Designing a minibinder against a NusB-like protein

The target is a NusB/RsmB/TIM44 domain-containing protein from the Microgenomates group, and the sequence used here may be just one domain of it.

Target sequence: MSDQRHEHREELLRDLFACTFNGLHTERIENVKNLEHIKEILTELTDLDLIIQASAPERSLTEINKVDLAIMRLIMFESKHADTPPKVLVDEGIELAKEFGSDSSPRFINGVLAQILL

The starting binder has 67 residues: MEKTKEELIKIAIEEIDKLSKYRPSIKVTPEAIEGIKKLDKSELKFLLAYVYSQIEEAEKEAEEKKQ

The two are predicted to dock like this:
């Protein structure tokens, strides 16, 4: 269960990053493995981003590392739509940040997600 | 010791171009190139991981159709 959930989050993370990256355009995501799930996240993106921006007011969303932003969007979407406990979600966000982010990503993600979810 | 940011940018452009031959909706546009050049190394590595996985899927699908 946990390994499959983590692997699935990694797949979703990659797809979400690609769909929000300029030059790949959201209208071209039909070839994305998790298309319907990603469309649901994209529908709520504006609301998710407002919350993220409020919790990290020192930088605009365009200045935030794009992997970090995708992690926060994915984790927050899951917090709203699944029964995953908030502490588990923060830990998973940190784990993704350690795996795919920059050296500063785990600390940044922890600060933002803990503030929002805990 | 690791690939430089410039090396990763070049690889990303090449691999996205390769993917575009399987996925016509994906294009190496001037906007995409400028976006890739602005990414840091962690973002570039993550983009490449996505692109490699998509190429692998596309090659598998193409091979299955030839059978």
């Amino acid at each position: 269960m946990s390994d499959q959930r983590h692997e699935h989050r990694e797949e979703l993370l990659r797809d979400l990053f690609a769909c929000t990256f300029n030059g790949l355009h959201t209208e071209r995501i039909e070839n994305v493995k998790n298309l319907e799930h990603i469309k649901e996240i994209l529908t709520e993106l504006t609301d998710l981003d407002l919350i993220i921006q409020a919790s990290a007011p020192e930088r605009s969303l365009t200045e935030i590392n794009k992997v970090d932003l995708a992690i926060m969007r994915l984790i927050m979407f899951e917090s709203k739509h699944a029964d995953t406990p908030p502490k588990v979600l923060v830990d998973e966000g940190i784990e993704l940040a350690k795996e795919f982010g920059s050296d500063s990503s785990p600390r940044f993600i922890n600060g933002v997600l803990a503030q929002i979810l805990l | 010791m690791e690939k430089t940011k410039e090396e990763l940018i070049k690889i990303a452009i090449e691999e996205i171009d390769k993917l575009s031959k399987y996925r016509p909706s994906i294009k190496v546009t001037p906007e995409a190139i400028e976006g890739i050049k602005k990414l840091d190394k962690s973002e570039l590595k993550f983009l490449l991981a996505y692109v490699y996985s998509q190429i692998e899927e596309a090659e598998k699908e193409a091979e299955e159709k030839k059978q």

The site on the target combines a helical stretch bearing Leu13, Arg14, Phe17 and Ala18, a loop carrying Phe21, a segment from Asn65 to Val67, and another from Phe100 to Ser102. The binder meets it mainly with its third helix and the preceding loop. Every structure and every verdict on binding here comes from computation, and none from experiment.

Each mutant is built from the working design, the best so far, and compared with it. Mutations always refer to the binder.

What happens when R23V, E31W and E43N are made together? Arg23 grazes the target's Asn31, Glu31 has no steady partner, and Glu43 lies against the target's Asn65, Lys66 and Val67, hydrogen bonding to the Lys66 backbone. The mutant badly underperforms in silico and has no reliable pose. Asparagine may be too short for that bond, but any of the three mutations could be responsible.

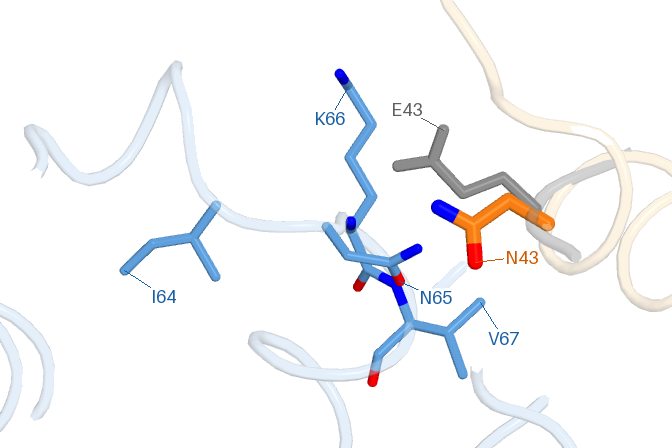
E43N overlaid on the earlier pose near target residues Ile64 to Val67, with the old side chain gray, the new one orange and the target's residues blue. These views use one predicted model apiece and draw its polar contacts as dashes; some don't hold up in repeat predictions, and the text doesn't count them.

How does the combination L39F, E43R and Y50Q fare? Besides Glu43, it replaces Leu39, a loop residue resting on the target's Phe21 and Lys66, and Tyr50, which covers the target's Arg14 and Ala18. The predicted effect is strongly negative, and the binder cannot be placed with confidence. A positive charge near Lys66 and the loss of an aromatic ring are both plausible causes.

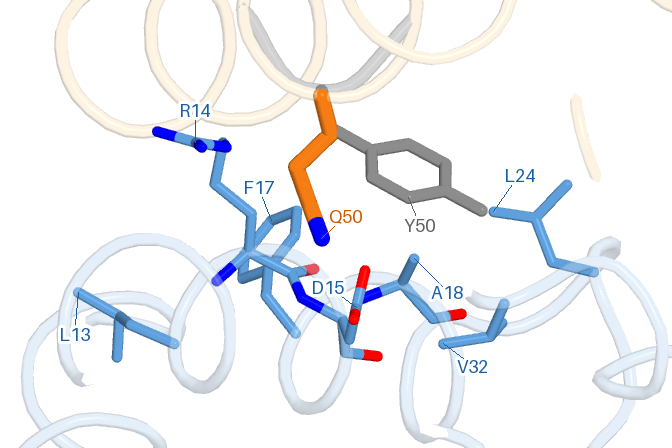
Y50Q overlaid on the earlier pose, with target residues including Arg14, Asp15 and Ala18.

What does L39N do alone? It puts a polar amide where leucine touches the target's Phe21 and Lys66. This mutant is expected to be a weaker binder. Its pose is uncertain, so there are no new contacts to explain why.

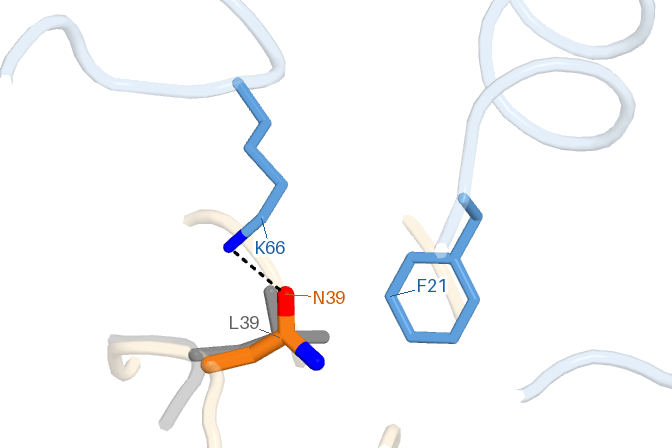
L39N beside the target's Phe21 and Lys66.

And E43L, in the third helix? Leucine takes the place of the glutamate that bonds to the target's Lys66 backbone. It scores far below the working design, with no dependable pose. Leucine can pack, but its side chain cannot hydrogen bond or complement a nearby lysine's charge, so the glutamate's polar tip probably matters.

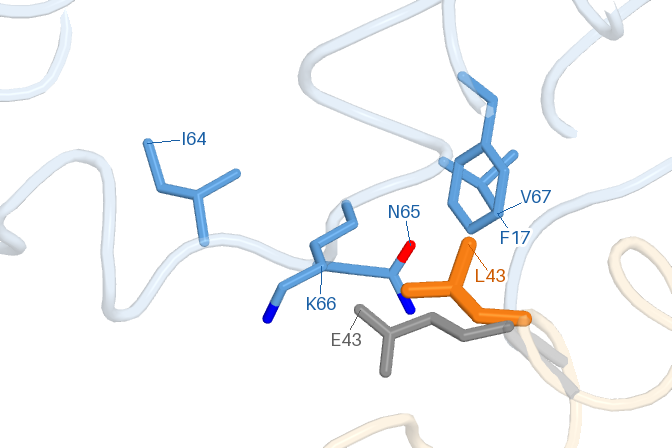
E43L overlaid on the earlier pose, near the target's Phe17 and Ile64 to Val67.

What comes of I26Y, E43H and Y50K? Ile26 lightly brushes the target's Leu24 and Arg28, while Glu43 and Tyr50 meet its Lys66 and Arg14, respectively. The set is expected to reduce affinity sharply, and no clear binding mode emerges. Losing Glu43 could be enough, though a lysine next to the target's Arg14 may add repulsion.

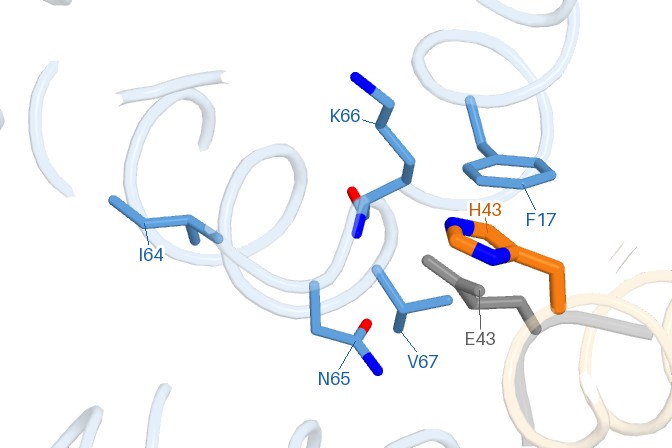
E43H with the target's Phe17 and Ile64 to Val67.

What is the effect of D40I? Asp40, in the loop before the third helix, hydrogen bonds to the target's Asn65. The mutant underperforms in silico, and its placement is unreliable. Isoleucine cannot make that bond, and its branched hydrocarbon may also suit this loop poorly.

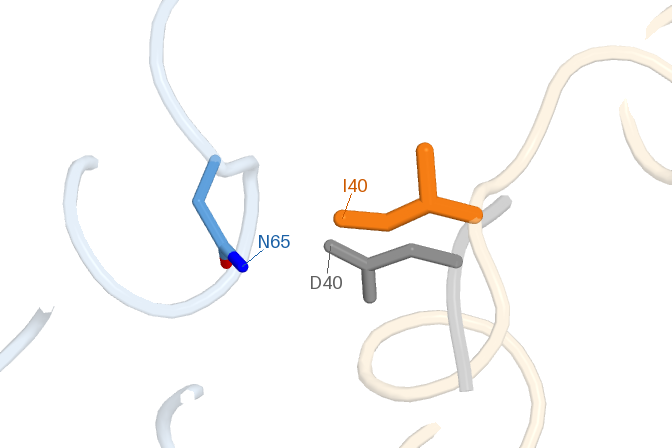
D40I next to the target's Asn65.

How do K27P, E31V and L47V act together? Lys27 skims the target's Gly23 and Arg28, Glu31 has no lasting contact, and Leu47 sits against the target's Phe17 and Phe21. The predicted effect is negative, with the pose left unresolved. Valine may fall short of the two rings, although proline could also distort its loop.

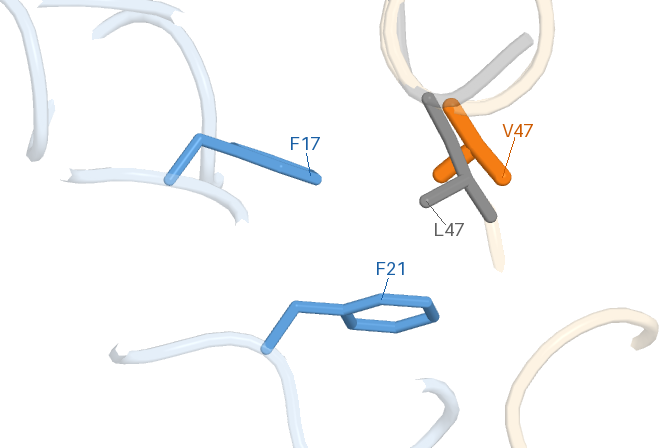
L47V with the target's Phe17 and Phe21.

Does E31D make a difference? It shortens a second-helix side chain that has no steady hold on the target. The mutant scores about level with the working design and is not kept. Aspartate finds no regular partner either, and with the charge preserved, little seems to change.

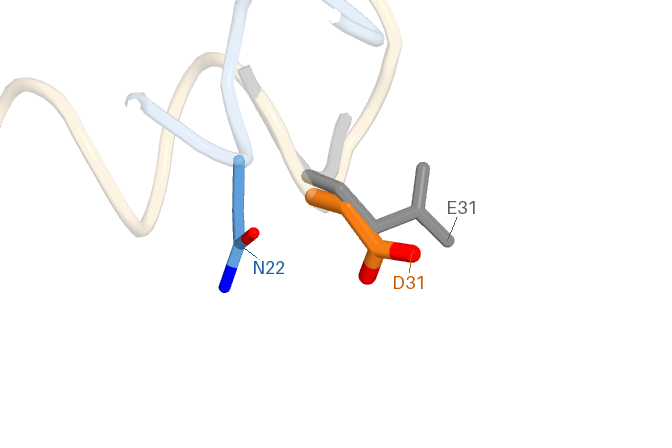
E31D near the target's Asn22.

What about I26K, A32Q and L39W? Ile26 is just within reach of the target's Leu24 and Arg28, Ala32 grazes its Gly23, and Leu39 rests on its Phe21 and Lys66. The predicted effect is roughly neutral, so the starting sequence remains the working design.

The contacts shift nonetheless. Lys26 forms a salt bridge with the target's Glu27, Gln32 bonds to its Asn22 backbone, Trp39 adds its Phe17 as a neighbor, and the binder's Val28 reaches its Phe21. However, the binder's Asp40 loses its bond to the target's Asn65, Tyr50 leaves the target's Arg14, and the binder's Arg23 approaches the like-charged target Arg28. Gains and losses may simply cancel.

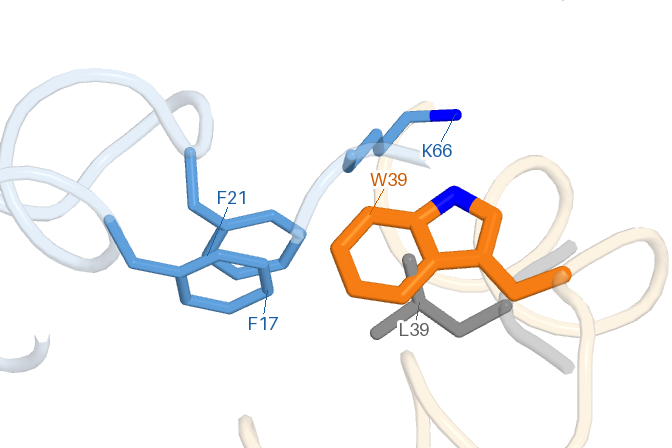
L39W with the target's Phe17, Phe21 and Lys66.

How does L47T compare? It changes only the leucine lying on the target's Phe17 and Phe21. The mutant is expected to be a weaker binder, and the model settles on no trustworthy pose. Threonine is shorter, partly polar and less suited to helices, so it probably covers these aromatic rings less well.

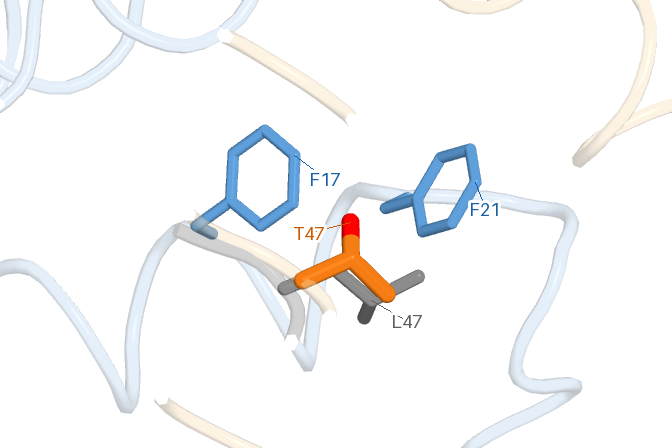
L47T beside the target's Phe17 and Phe21.

What does L39S bring? A small hydroxyl-bearing side chain replaces the leucine on the target's Phe21 and Lys66. This mutant outperforms the starting design by a wide margin in silico and becomes the working design.

Ser39 itself hardly reaches those two residues. The gains appear elsewhere: the binder's Ser25 and Lys27 make backbone-to-backbone hydrogen bonds with the target's Thr26 and Leu24, and the binder's Ile26 leans on the target's His25. Serine may let the binder settle differently. Yet asparagine scored lower here and bulky tryptophan was tolerated in company, so neither polarity nor size gives a simple rule.

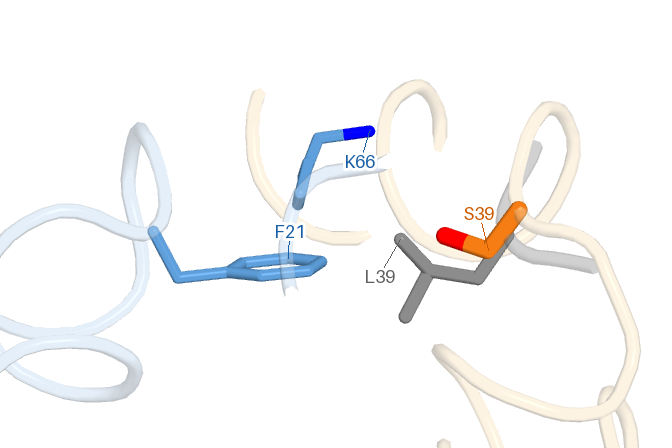
L39S with the target's Phe21 and Lys66.

With Ser39 in place, what does D40N do? The aspartate that bonds to the target's Asn65 becomes an amide of similar shape. The predicted effect is strongly negative, and no convincing pose is found. Asparagine can still hydrogen bond, so this result, together with D40I, suggests that the carboxylate itself matters, perhaps because the target's Lys66 is nearby.

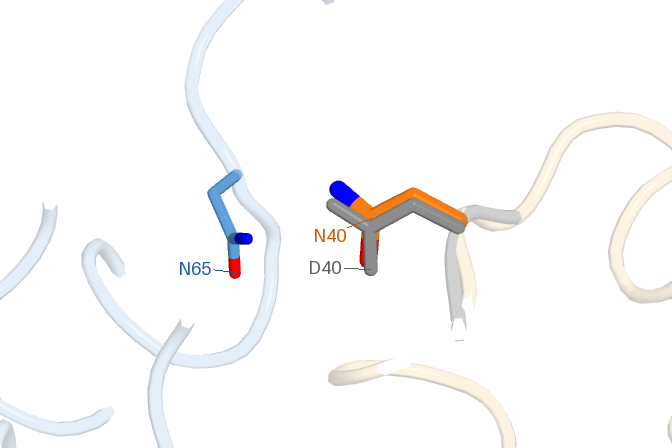
D40N beside the target's Asn65.

How does the interface respond to S42H? Ser42, early in the third helix, bonds to the target's Asn65 and nestles against its Gly101 and Ser102. The mutant scores far below the working design. His42 keeps both packing partners but bonds to the Gly101 backbone instead of Asn65. That appears to be a poor exchange, and the ring may be too bulky for the spot.

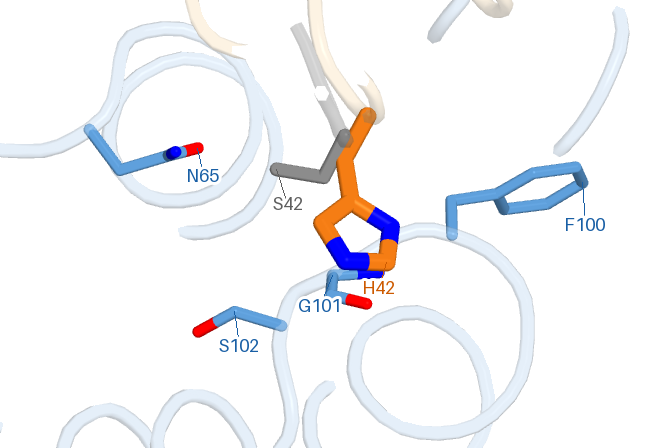
S42H with the target's Asn65 and Phe100 to Ser102.

What follows from A49S? Ala49 lies in the third helix without any consistent target contact. The mutation is expected to enhance affinity, and it joins Ser39 in the working design. Ser49 just reaches the target's Arg14. A hydroxyl may be a suitable neighbor for arginine, but so faint a contact does not fully explain the gain.

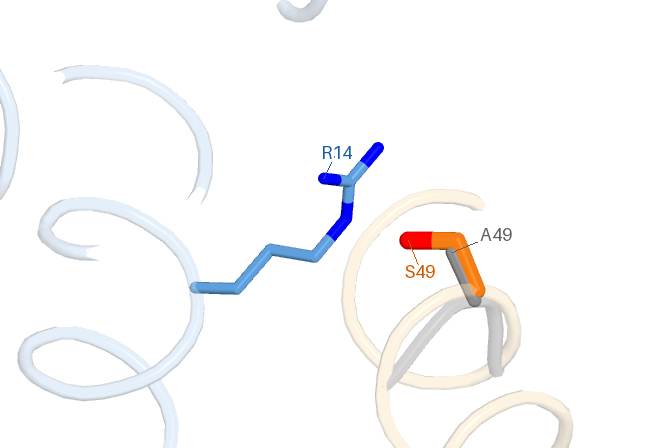
A49S near the target's Arg14.

What is the result of F46R? Phe46 sits among the target's Leu13, Arg14, Phe17, Val67 and Phe100. The mutant is expected to be a much weaker binder, and its position on the target becomes uncertain. The likely reason is that arginine brings a charge into a largely oily pocket, next to another positive residue.

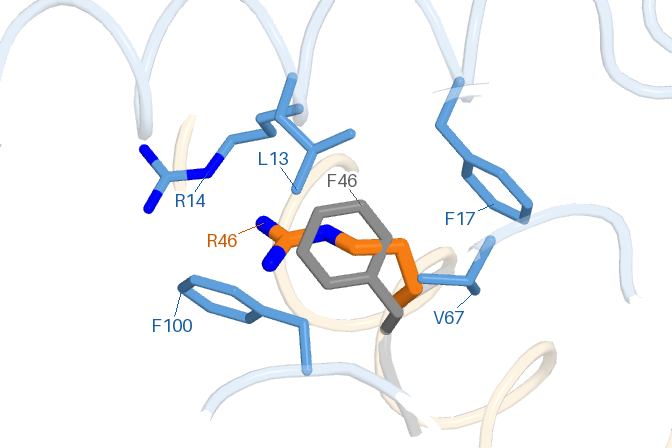
F46R among the target's Leu13, Arg14, Phe17, Val67 and Phe100.

How do I36P, F46E and L47N fare as a set? Ile36, in the second helix, touches the target's Phe21, Phe46 occupies the pocket just described, and Leu47 meets the target's Phe17 and Phe21. The mutant underperforms heavily in silico, without a credible pose. Stripping hydrophobic cover from these rings probably hurts, as may a proline within a helix, but the effects cannot be separated.

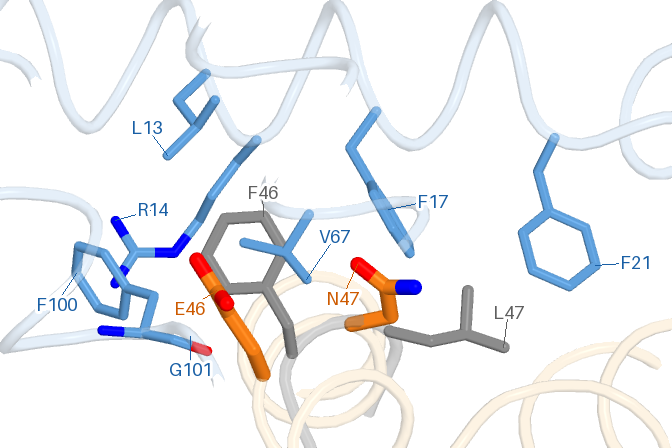
F46E and L47N overlaid on the earlier pose, with target residues including Phe17, Phe21, Val67 and Phe100.

What happens with A32V, F46M and Y50W? In the working design, Ala32 rests on the target's Gly23, Phe46 occupies the pocket, and Tyr50 lies over the target's Arg14 and Ala18. The predicted effect is positive, and all three mutations are carried forward.

Val32 now also touches the target's Leu24, and Met46 keeps the phenylalanine's partners. Trp50 retains the tyrosine's contacts, extends to Leu24 and hydrogen bonds to the target's Asp15, presumably through its ring NH. The binder's Glu31 gains a backbone hydrogen bond to the target's Asn22, and Glu43 reaches the target's Phe17. Meanwhile, the backbone bonds that came with L39S disappear, as does a contact between the binder's Ile16 and the target's Leu24. Broader packing and the new bonds may outweigh those losses, though no single mutation can take the credit.

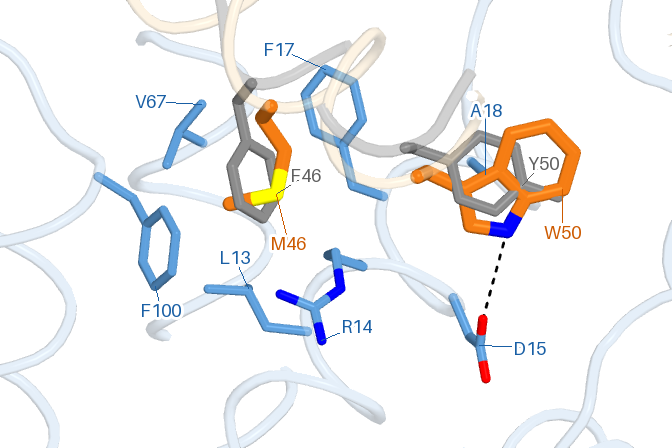
F46M and Y50W with target residues including Arg14, Asp15, Phe17 and Phe100.

What does I36P do on its own? It replaces the second-helix isoleucine that lies on the target's Phe21. The mutation is expected to reduce affinity greatly. Pro36 still touches Phe21, but the binder's Glu31 loses its backbone bond to the target's Asn22. Proline lacks the backbone NH that a helix relies on, so it may disturb the helix and displace its neighbors.

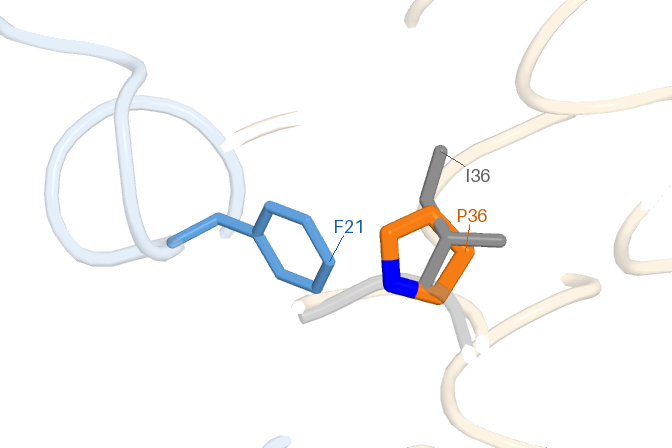
I36P beside the target's Phe21.

The best design overall therefore carries A32V, L39S, F46M, A49S and Y50W. It scores far above the starting design, and its interface is predicted with confidence.

Final sequence: MEKTKEELIKIAIEEIDKLSKYRPSIKVTPEVIEGIKKSDKSELKMLLSWVYSQIEEAEKEAEEKKQ

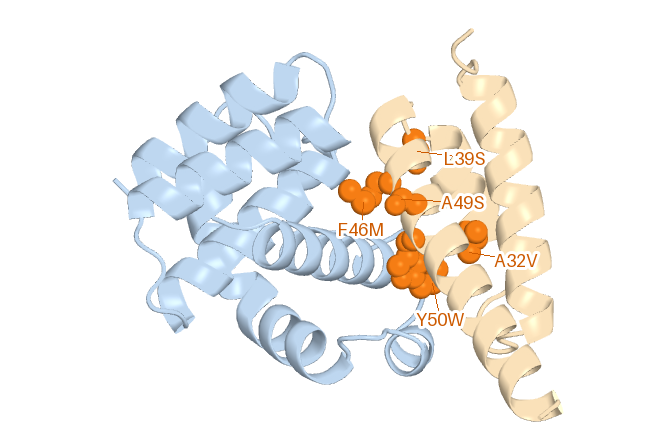
The whole final complex, with the target pale blue, the binder pale orange and the side chains that differ from the start shown as orange spheres.

What does this target want from a binder? The predictions favor a hydrophobic center: methionine or phenylalanine at binder position 46 in the pocket by the target's Phe17 and Phe100, leucine at 47 across its Phe17 and Phe21, and isoleucine at 36 against its Phe21. Tryptophan at 50 and valine at 32 extend this surface to the target's Leu24, although their support comes only from a combined mutant.

Around the target's Asn65 and Lys66, the predictions favor specific polar partners, namely the binder's Asp40, Ser42 and Glu43. Serine is also preferred at 39 and 49, for reasons the contacts only partly reveal. The changes to avoid, by these calculations, are removing either of those two carboxylates, a bulky ring at 42, a charge at 46, a short polar side chain at 47, asparagine at 39 and proline at 36.